# Editing a minibinder against ribosomal protein uL23

The target is uL23, a protein of the large ribosomal subunit, here from a bacterium of the Terrabacteria group.

Target sequence: MEARDILKRPVITELSSEQMAEQKYTFEVDTRANKTEVKNAVETIFGVKVEKVNIMNYKGKKKRVGRYTGLTNKRRKAVVTLAEGEIELFEM

The 64-residue starting binder: ESLKEIVEEFYEALKKLGKKFSKKQLRQILRMYINFIRYQSESKKEFKYYSSLLKKIYEEILSQ

Co-folded model of the target and the binder:
């Protein structure tokens, strides 16, 4: 599973933005991703070293789409703590 | 999911929370989004387009 398939999007909230001062970054990740896959993906995408990963799982929400009703996909978030440094700006 | 949606989410987050962010936090958020879209972009042209939008949004929020 490639790094782009593991990290879906950054998550910015009041809490996650405050945690960035502590070198913690929050992402929505693939629901099947484990800590090692998330660590490797973040290190690959951002060129950083990861100290630890905390995983949080959220259940889906009820949703009606046309003629059927079901749960939206479960969500998995990861709070990634960097060992040293910050996510650097890469310009091309 | 799409790069357009990522940029829209960045804009909405900064509109909602931008006054609470320090200059350092805003720069860190911009860095994170630029690196993320760089990896997700399929071409250099696509990356330059969306990164320029992120930078314009960032500058707009700072100018408040």
């Amino acid at each position: 599973m490639e790094a782009r398939d593991i990290l879906k999007r950054p998550v910015i909230t009041e809490l996650s933005s405050e945690q960035m001062a502590e070198q913690k970054y929050t992402f929505e990740v693939d629901t099947r991703a484990n800590k090692t896959e998330v660590k490797n993906a973040v290190e690959t995408i951002f060129g950083v070293k990861v100290e630890k990963v905390n995983i949080m799982n959220y259940k889906g929400k009820k949703k009606r789409v046309g003629r059927y009703t079901g749960l939206t996909n479960k969500r998995r978030k990861a709070v990634v703590t960097l060992a040293e440094g910050e996510i650097e700006l890469f310009e091309m | 999911e799409s790069l357009k949606e990522i940029v829209e989410e960045f804009y909405e987050a900064l509109k909602k929370l931008g006054k609470k962010f320090s200059k350092k936090q805003l720069r860190q958020i911009l860095r994170m989004y630029i690196n993320f879209i760089r990896y997700q972009s399929e071409s250099k042209k696509e990356f330059k387009y969306y990164s320029s939008l992120l930078k314009k949004i960032y500058e707009e929020i700072l100018s408040q």

The site on the target combines nonpolar side chains (P10, I12, M20, F27, I45, F46, L89, M92) with charged ones (R4, R9, E14, E86, E88). The binder meets it mainly through its second helix, with help from the first.

All structures and outcomes here are computed by comparing predicted interfaces, and none is measured. Every edit is made to the binder, and each mutant is judged against the parent sequence, meaning the best design so far.

1. Problem: Could A13V cost the binder some of its predicted grip? Solution: Yes, the modelled grip loosens. Both side chains reach from the first helix to target I12, but with valine, binder Y33 loses I12 and binder I6 loses target R9. The branched side chain may crowd a spot that suits alanine.

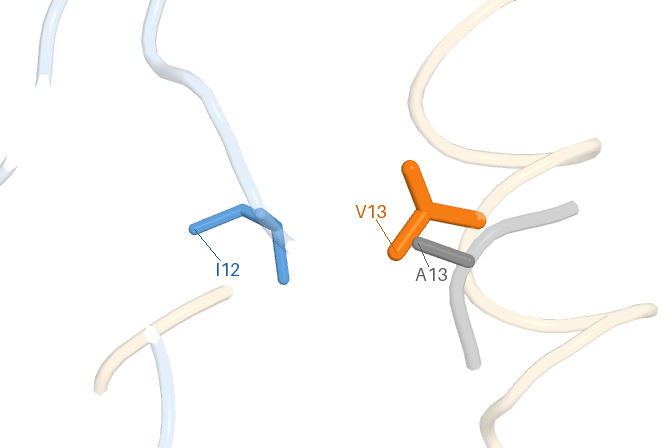
A13V beside target I12, with the old side chain gray, the new one orange and the target blue. Here and below, any dashes link polar atoms that lie close in one sampled model; the description keeps to bonds found in a majority of the models.

2. Problem: True or false: E9A/F21N/R38L/F47L would boost predicted affinity. Solution: False; computed affinity drops sharply. In the parent sequence, E9 forms a salt bridge with target R9, F21 rests against target I12 and S17, and R38 and F47 meet target M92. The mutant cannot be placed reliably on the target, and no single edit can be blamed.

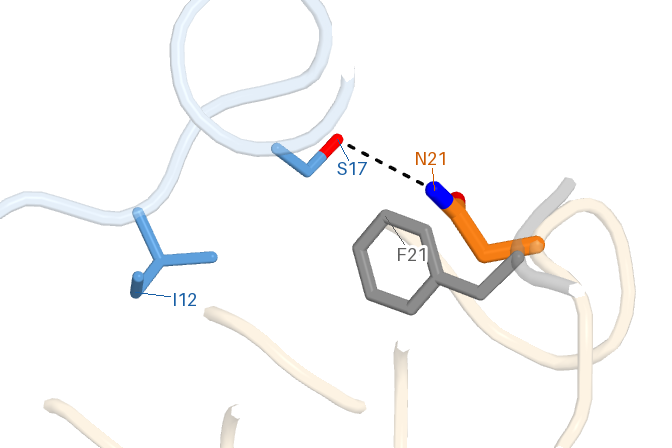
F21N with target I12 and S17.

3. Problem: Does Q40A make the modelled binder stickier? Solution: No, it is predicted to be less sticky. Q40, in the second helix, lies against target R4, which alanine seems too short to reach. Binder F36 also loses touch with target F46, and binder I6 with target R9.

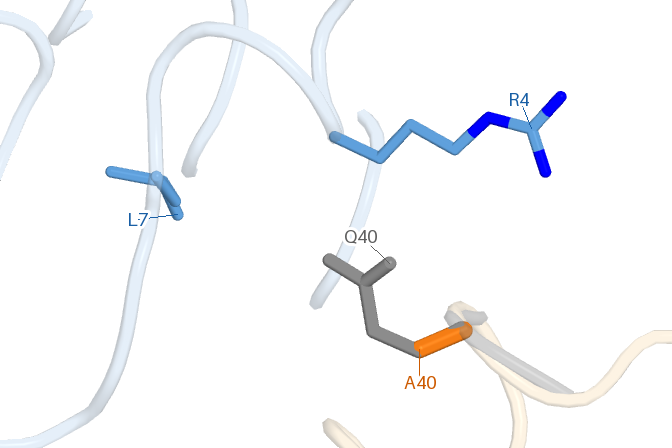
Q40A with target R4 and L7.

4. Problem: Could L17Q weaken the computed grip? Solution: Yes, the predicted hold loosens. This first-helix leucine covers target T13 and E14. Glutamine keeps the T13 contact and hydrogen-bonds to the E14 backbone, but that bond apparently does not repay the loss of nonpolar packing.

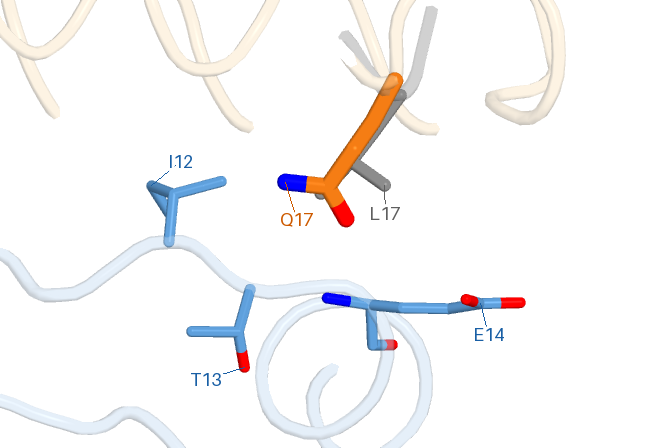
L17Q with target I12, T13 and E14.

5. Problem: True or false: R38K would raise modelled affinity. Solution: False; predicted affinity stays about level. Lysine keeps the positive charge on the second helix but gives up arginine's contact with target M92, which suggests that contact is dispensable.

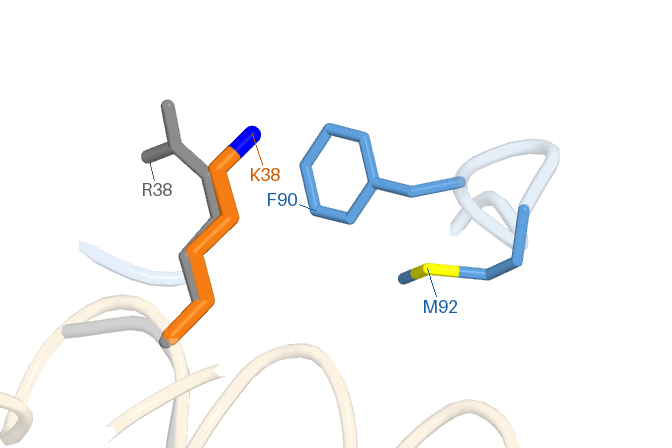
R38K with target F90 and M92.

6. Problem: Does K20E make the binder stickier in the prediction? Solution: No, it is modelled as about equally sticky. A salt bridge from the first helix to target E14 gives way to two neighboring negative charges. Water may screen the repulsion, or a new contact between binder Q28 and target M20 may offset it.

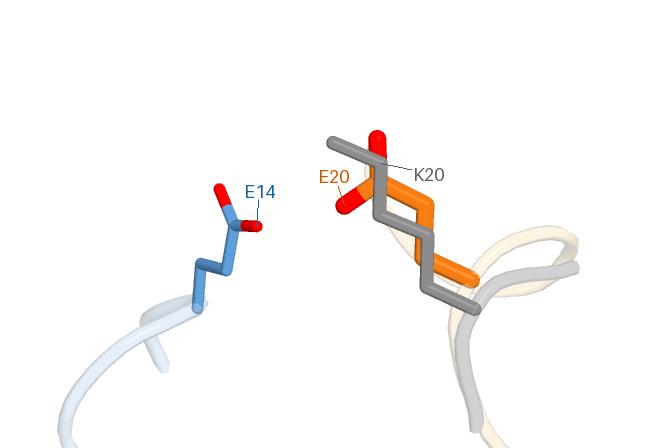
K20E with target E14.

7. Problem: Could K20F/Q28V/I29A/R38N cost the binder some predicted grip? Solution: Yes, the computed grip slackens. V28 gains packing against target M20 and Y25, but F20 cannot bridge to target E14, A29 only grazes target I12 and M20, and N38 loses target M92. Shrinking I29 is a plausible cause, though this mutant does not isolate it.

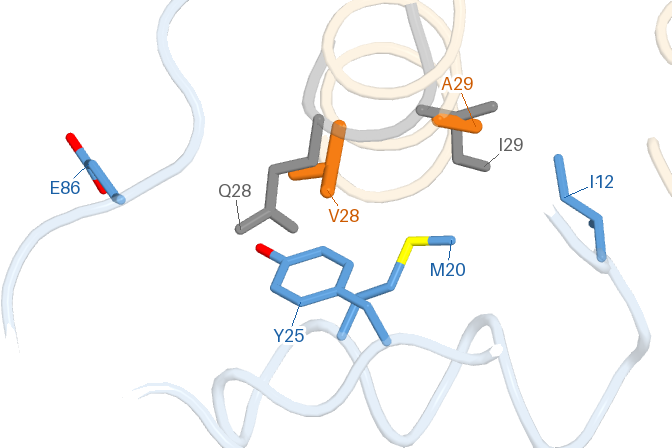
Q28V/I29A with target I12, M20, Y25 and E86.

8. Problem: True or false: R38V would boost computed affinity. Solution: False; predicted affinity falls steeply. Valine loses target M92, but so did lysine, harmlessly. Here binder M32 also shifts from target I12 to M20, and binder Y39 leaves target T44. Valine is uncharged and a poorer helix former, so it may change how the second helix sits.

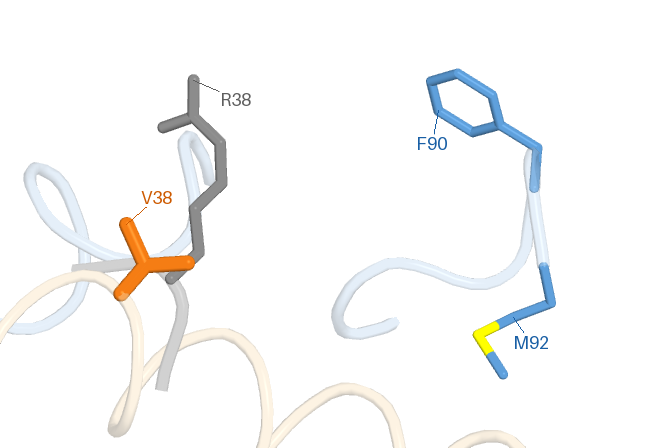
R38V with target F90 and M92.

9. Problem: Does F47Y make for a stickier modelled binder? Solution: No, predicted stickiness hardly changes. The third-helix phenylalanine leans on target M92, whereas tyrosine merely brushes target E91. This M92 contact also appears to matter little.

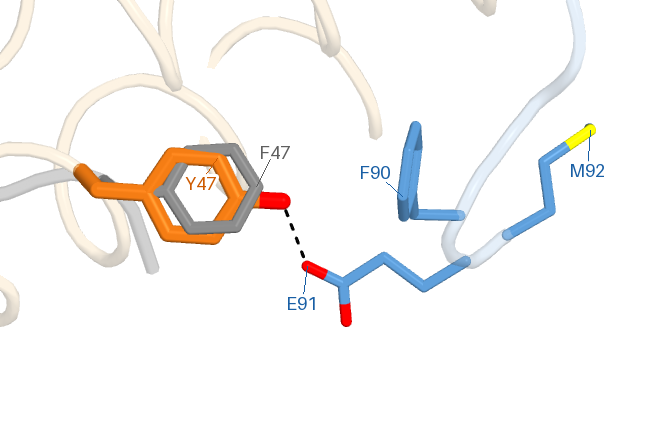
F47Y with target F90, E91 and M92.

10. Problem: Could I29S loosen the predicted grip? Solution: Yes, the modelled grip weakens. Isoleucine extends from the second helix onto target I12 and M20, which small, polar serine scarcely reaches. Binder M32 also loses target F46. New contacts form elsewhere, but they seem a poor substitute for covering this greasy patch.

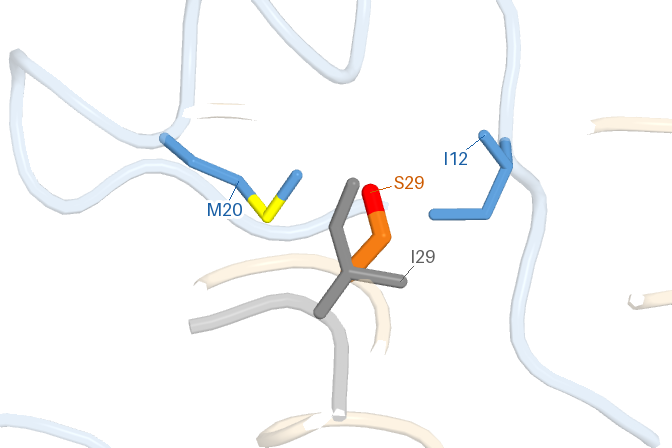
I29S with target I12 and M20.

11. Problem: True or false: F21L would lift predicted affinity. Solution: True, computed affinity goes up, and this mutant replaces the starting design as the parent sequence. In the loop between the first two helices, phenylalanine touches target I12 and S17, while leucine only skims S17. The contacts do not explain the gain.

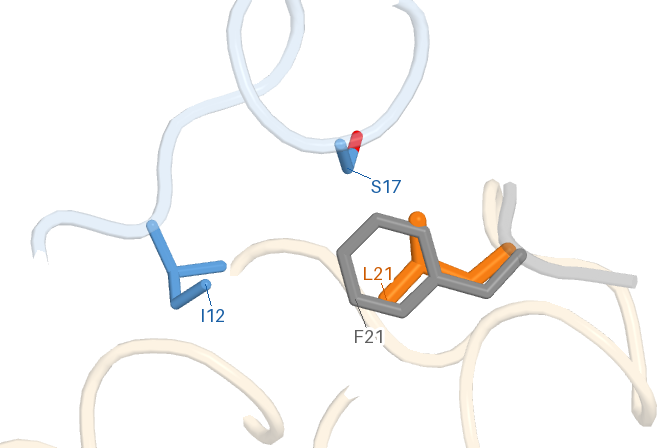
F21L with target I12 and S17.

12. Problem: Does Q25I make the modelled binder stickier? Solution: Yes, it is predicted to be stickier, and Q25I joins F21L in the parent sequence. This second-helix position trades a hydrogen bond to the target S17 backbone for packing against target M20 and A21, nonpolar partners that probably suit isoleucine. Binder L21 now settles against S17, and binder Q28 hydrogen-bonds to target Y25.

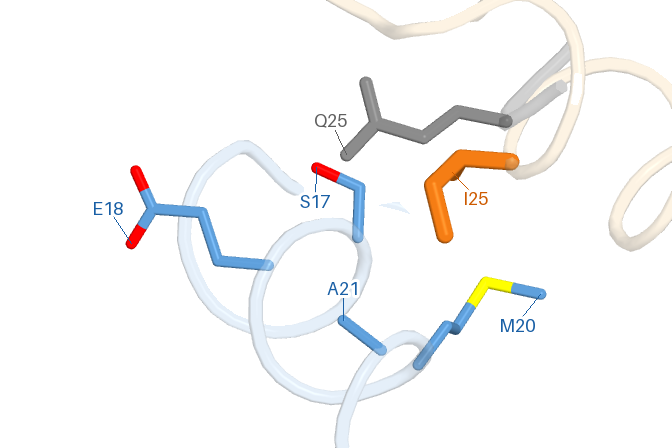
Q25I with target S17, E18, M20 and A21.

13. Problem: Could E9D/L17F/Q28W/Y33W cost some computed grip? Solution: Yes, the predicted grip loosens greatly. D9, F17 and W33 keep their target partners, while W28 swaps the hydrogen bond to target Y25 for packing against Y25 and I87. Among other losses, binder M32 parts from target I12. Three enlarged side chains may disturb the fit, but their effects cannot be separated.

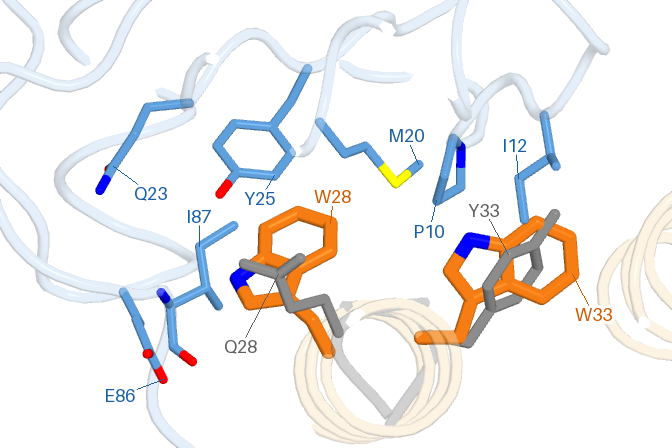
Q28W/Y33W with target P10, I12, M20, Q23, Y25, E86 and I87.

14. Problem: True or false: R31K would improve modelled affinity. Solution: False; predicted affinity holds roughly steady, and the edit is not kept. Lysine preserves this second-helix contact with target L89 but drops the salt bridge to target E86, so that bridge probably adds little.

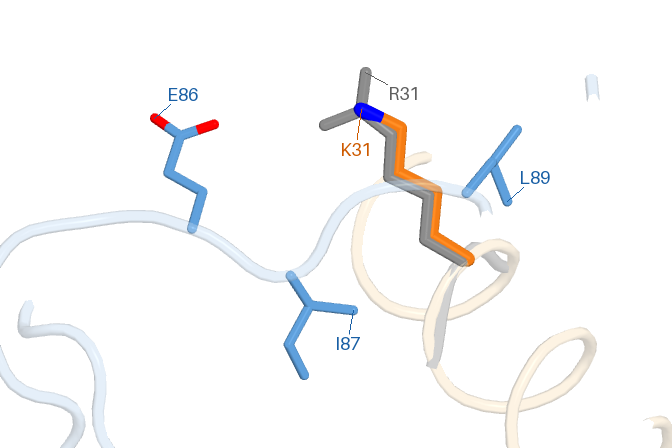
R31K with target E86, I87 and L89.

15. Problem: Does K4S/R31S/N35L/Y39S increase predicted stickiness? Solution: Yes, the modelled binder is stickier, and all four edits enter the parent sequence. S31 gives up the bridge to target E86, nestles against target I87, E88 and L89, and hydrogen-bonds to the L89 backbone. L35 keeps target F46 and exchanges a hydrogen bond to the E88 backbone for packing against L89. S39 retains target I45 but loses T44, and position 4 has no lasting contact before or after. A closer fit to the target's tail may be the reason, though no edit can be credited alone.

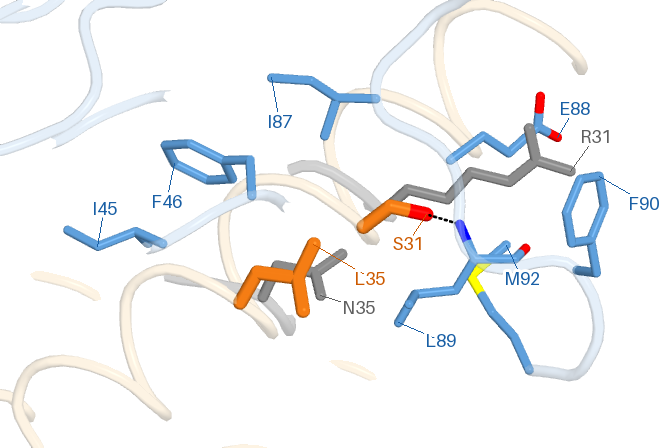
R31S/N35L with target I45, F46, I87, E88, L89, F90 and M92.

16. Problem: Could Y33L cost the binder some modelled grip? Solution: Yes, the predicted grip is far weaker, so the parent sequence stands. Both side chains reach from the second helix to target P10 and I12, but binder I6 loses target R9 and binder M32 loses target Y25. Aromatic rings often stack well on proline, and leucine may be unable to replace that flat face.

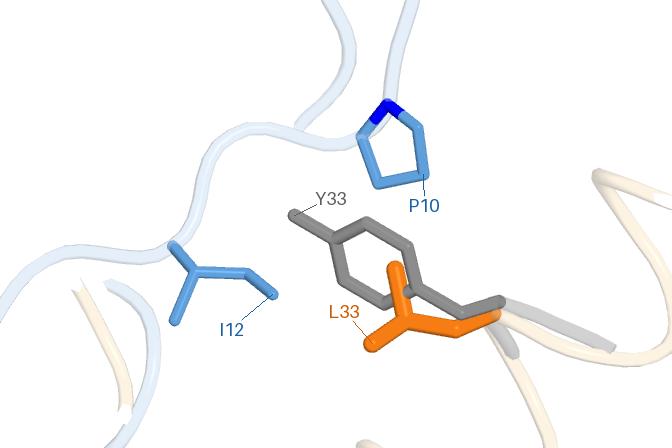
Y33L with target P10 and I12.

The best design carries K4S/F21L/Q25I/R31S/N35L/Y39S. Its interface is modelled with confidence, and it is predicted to bind far better than the starting binder.

Final sequence: ESLSEIVEEFYEALKKLGKKLSKKILRQILSMYILFIRSQSESKKEFKYYSSLLKKIYEEILSQ

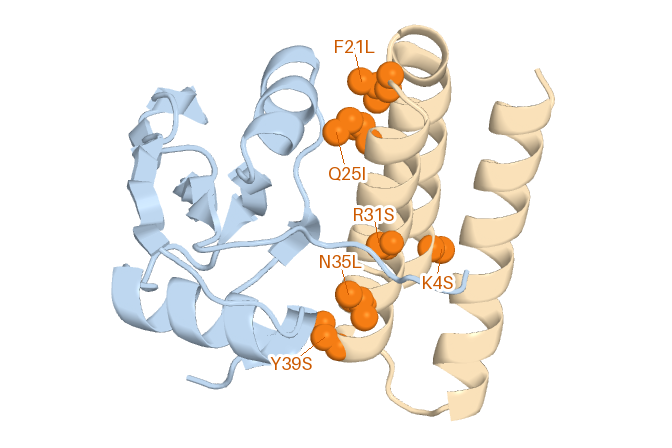
The final complex, with the target pale blue, the binder pale orange and side chains changed from the start as orange spheres.

## What this target wants from a binder

The predictions favor a second helix that covers the target's nonpolar surface. Binder I25 and I29 lie on target M20, and binder I29, M32 and Y33 gather around target I12, with M32, Y33 and F36 on P10. Single edits support isoleucine at 25 and 29 and tyrosine at 33, while the case for M32 and F36 rests on contacts alone.

Around that core, they favor a small alanine at binder position 13, leucines at 17 and 21, a long, positively charged side chain at 38, and glutamine at 40 to reach target R4. Binder S31 and L35 fit against the target's tail near L89, although they are supported only together with S4 and S39.

The predictions argue against valine at binder position 13 or 38, glutamine at 17, serine at 29, alanine at 40, and exchanging the ring at 33 for leucine. The salt bridges to target E14 and E86 appear expendable, so the fit over target P10, I12 and M20 is the first thing to protect.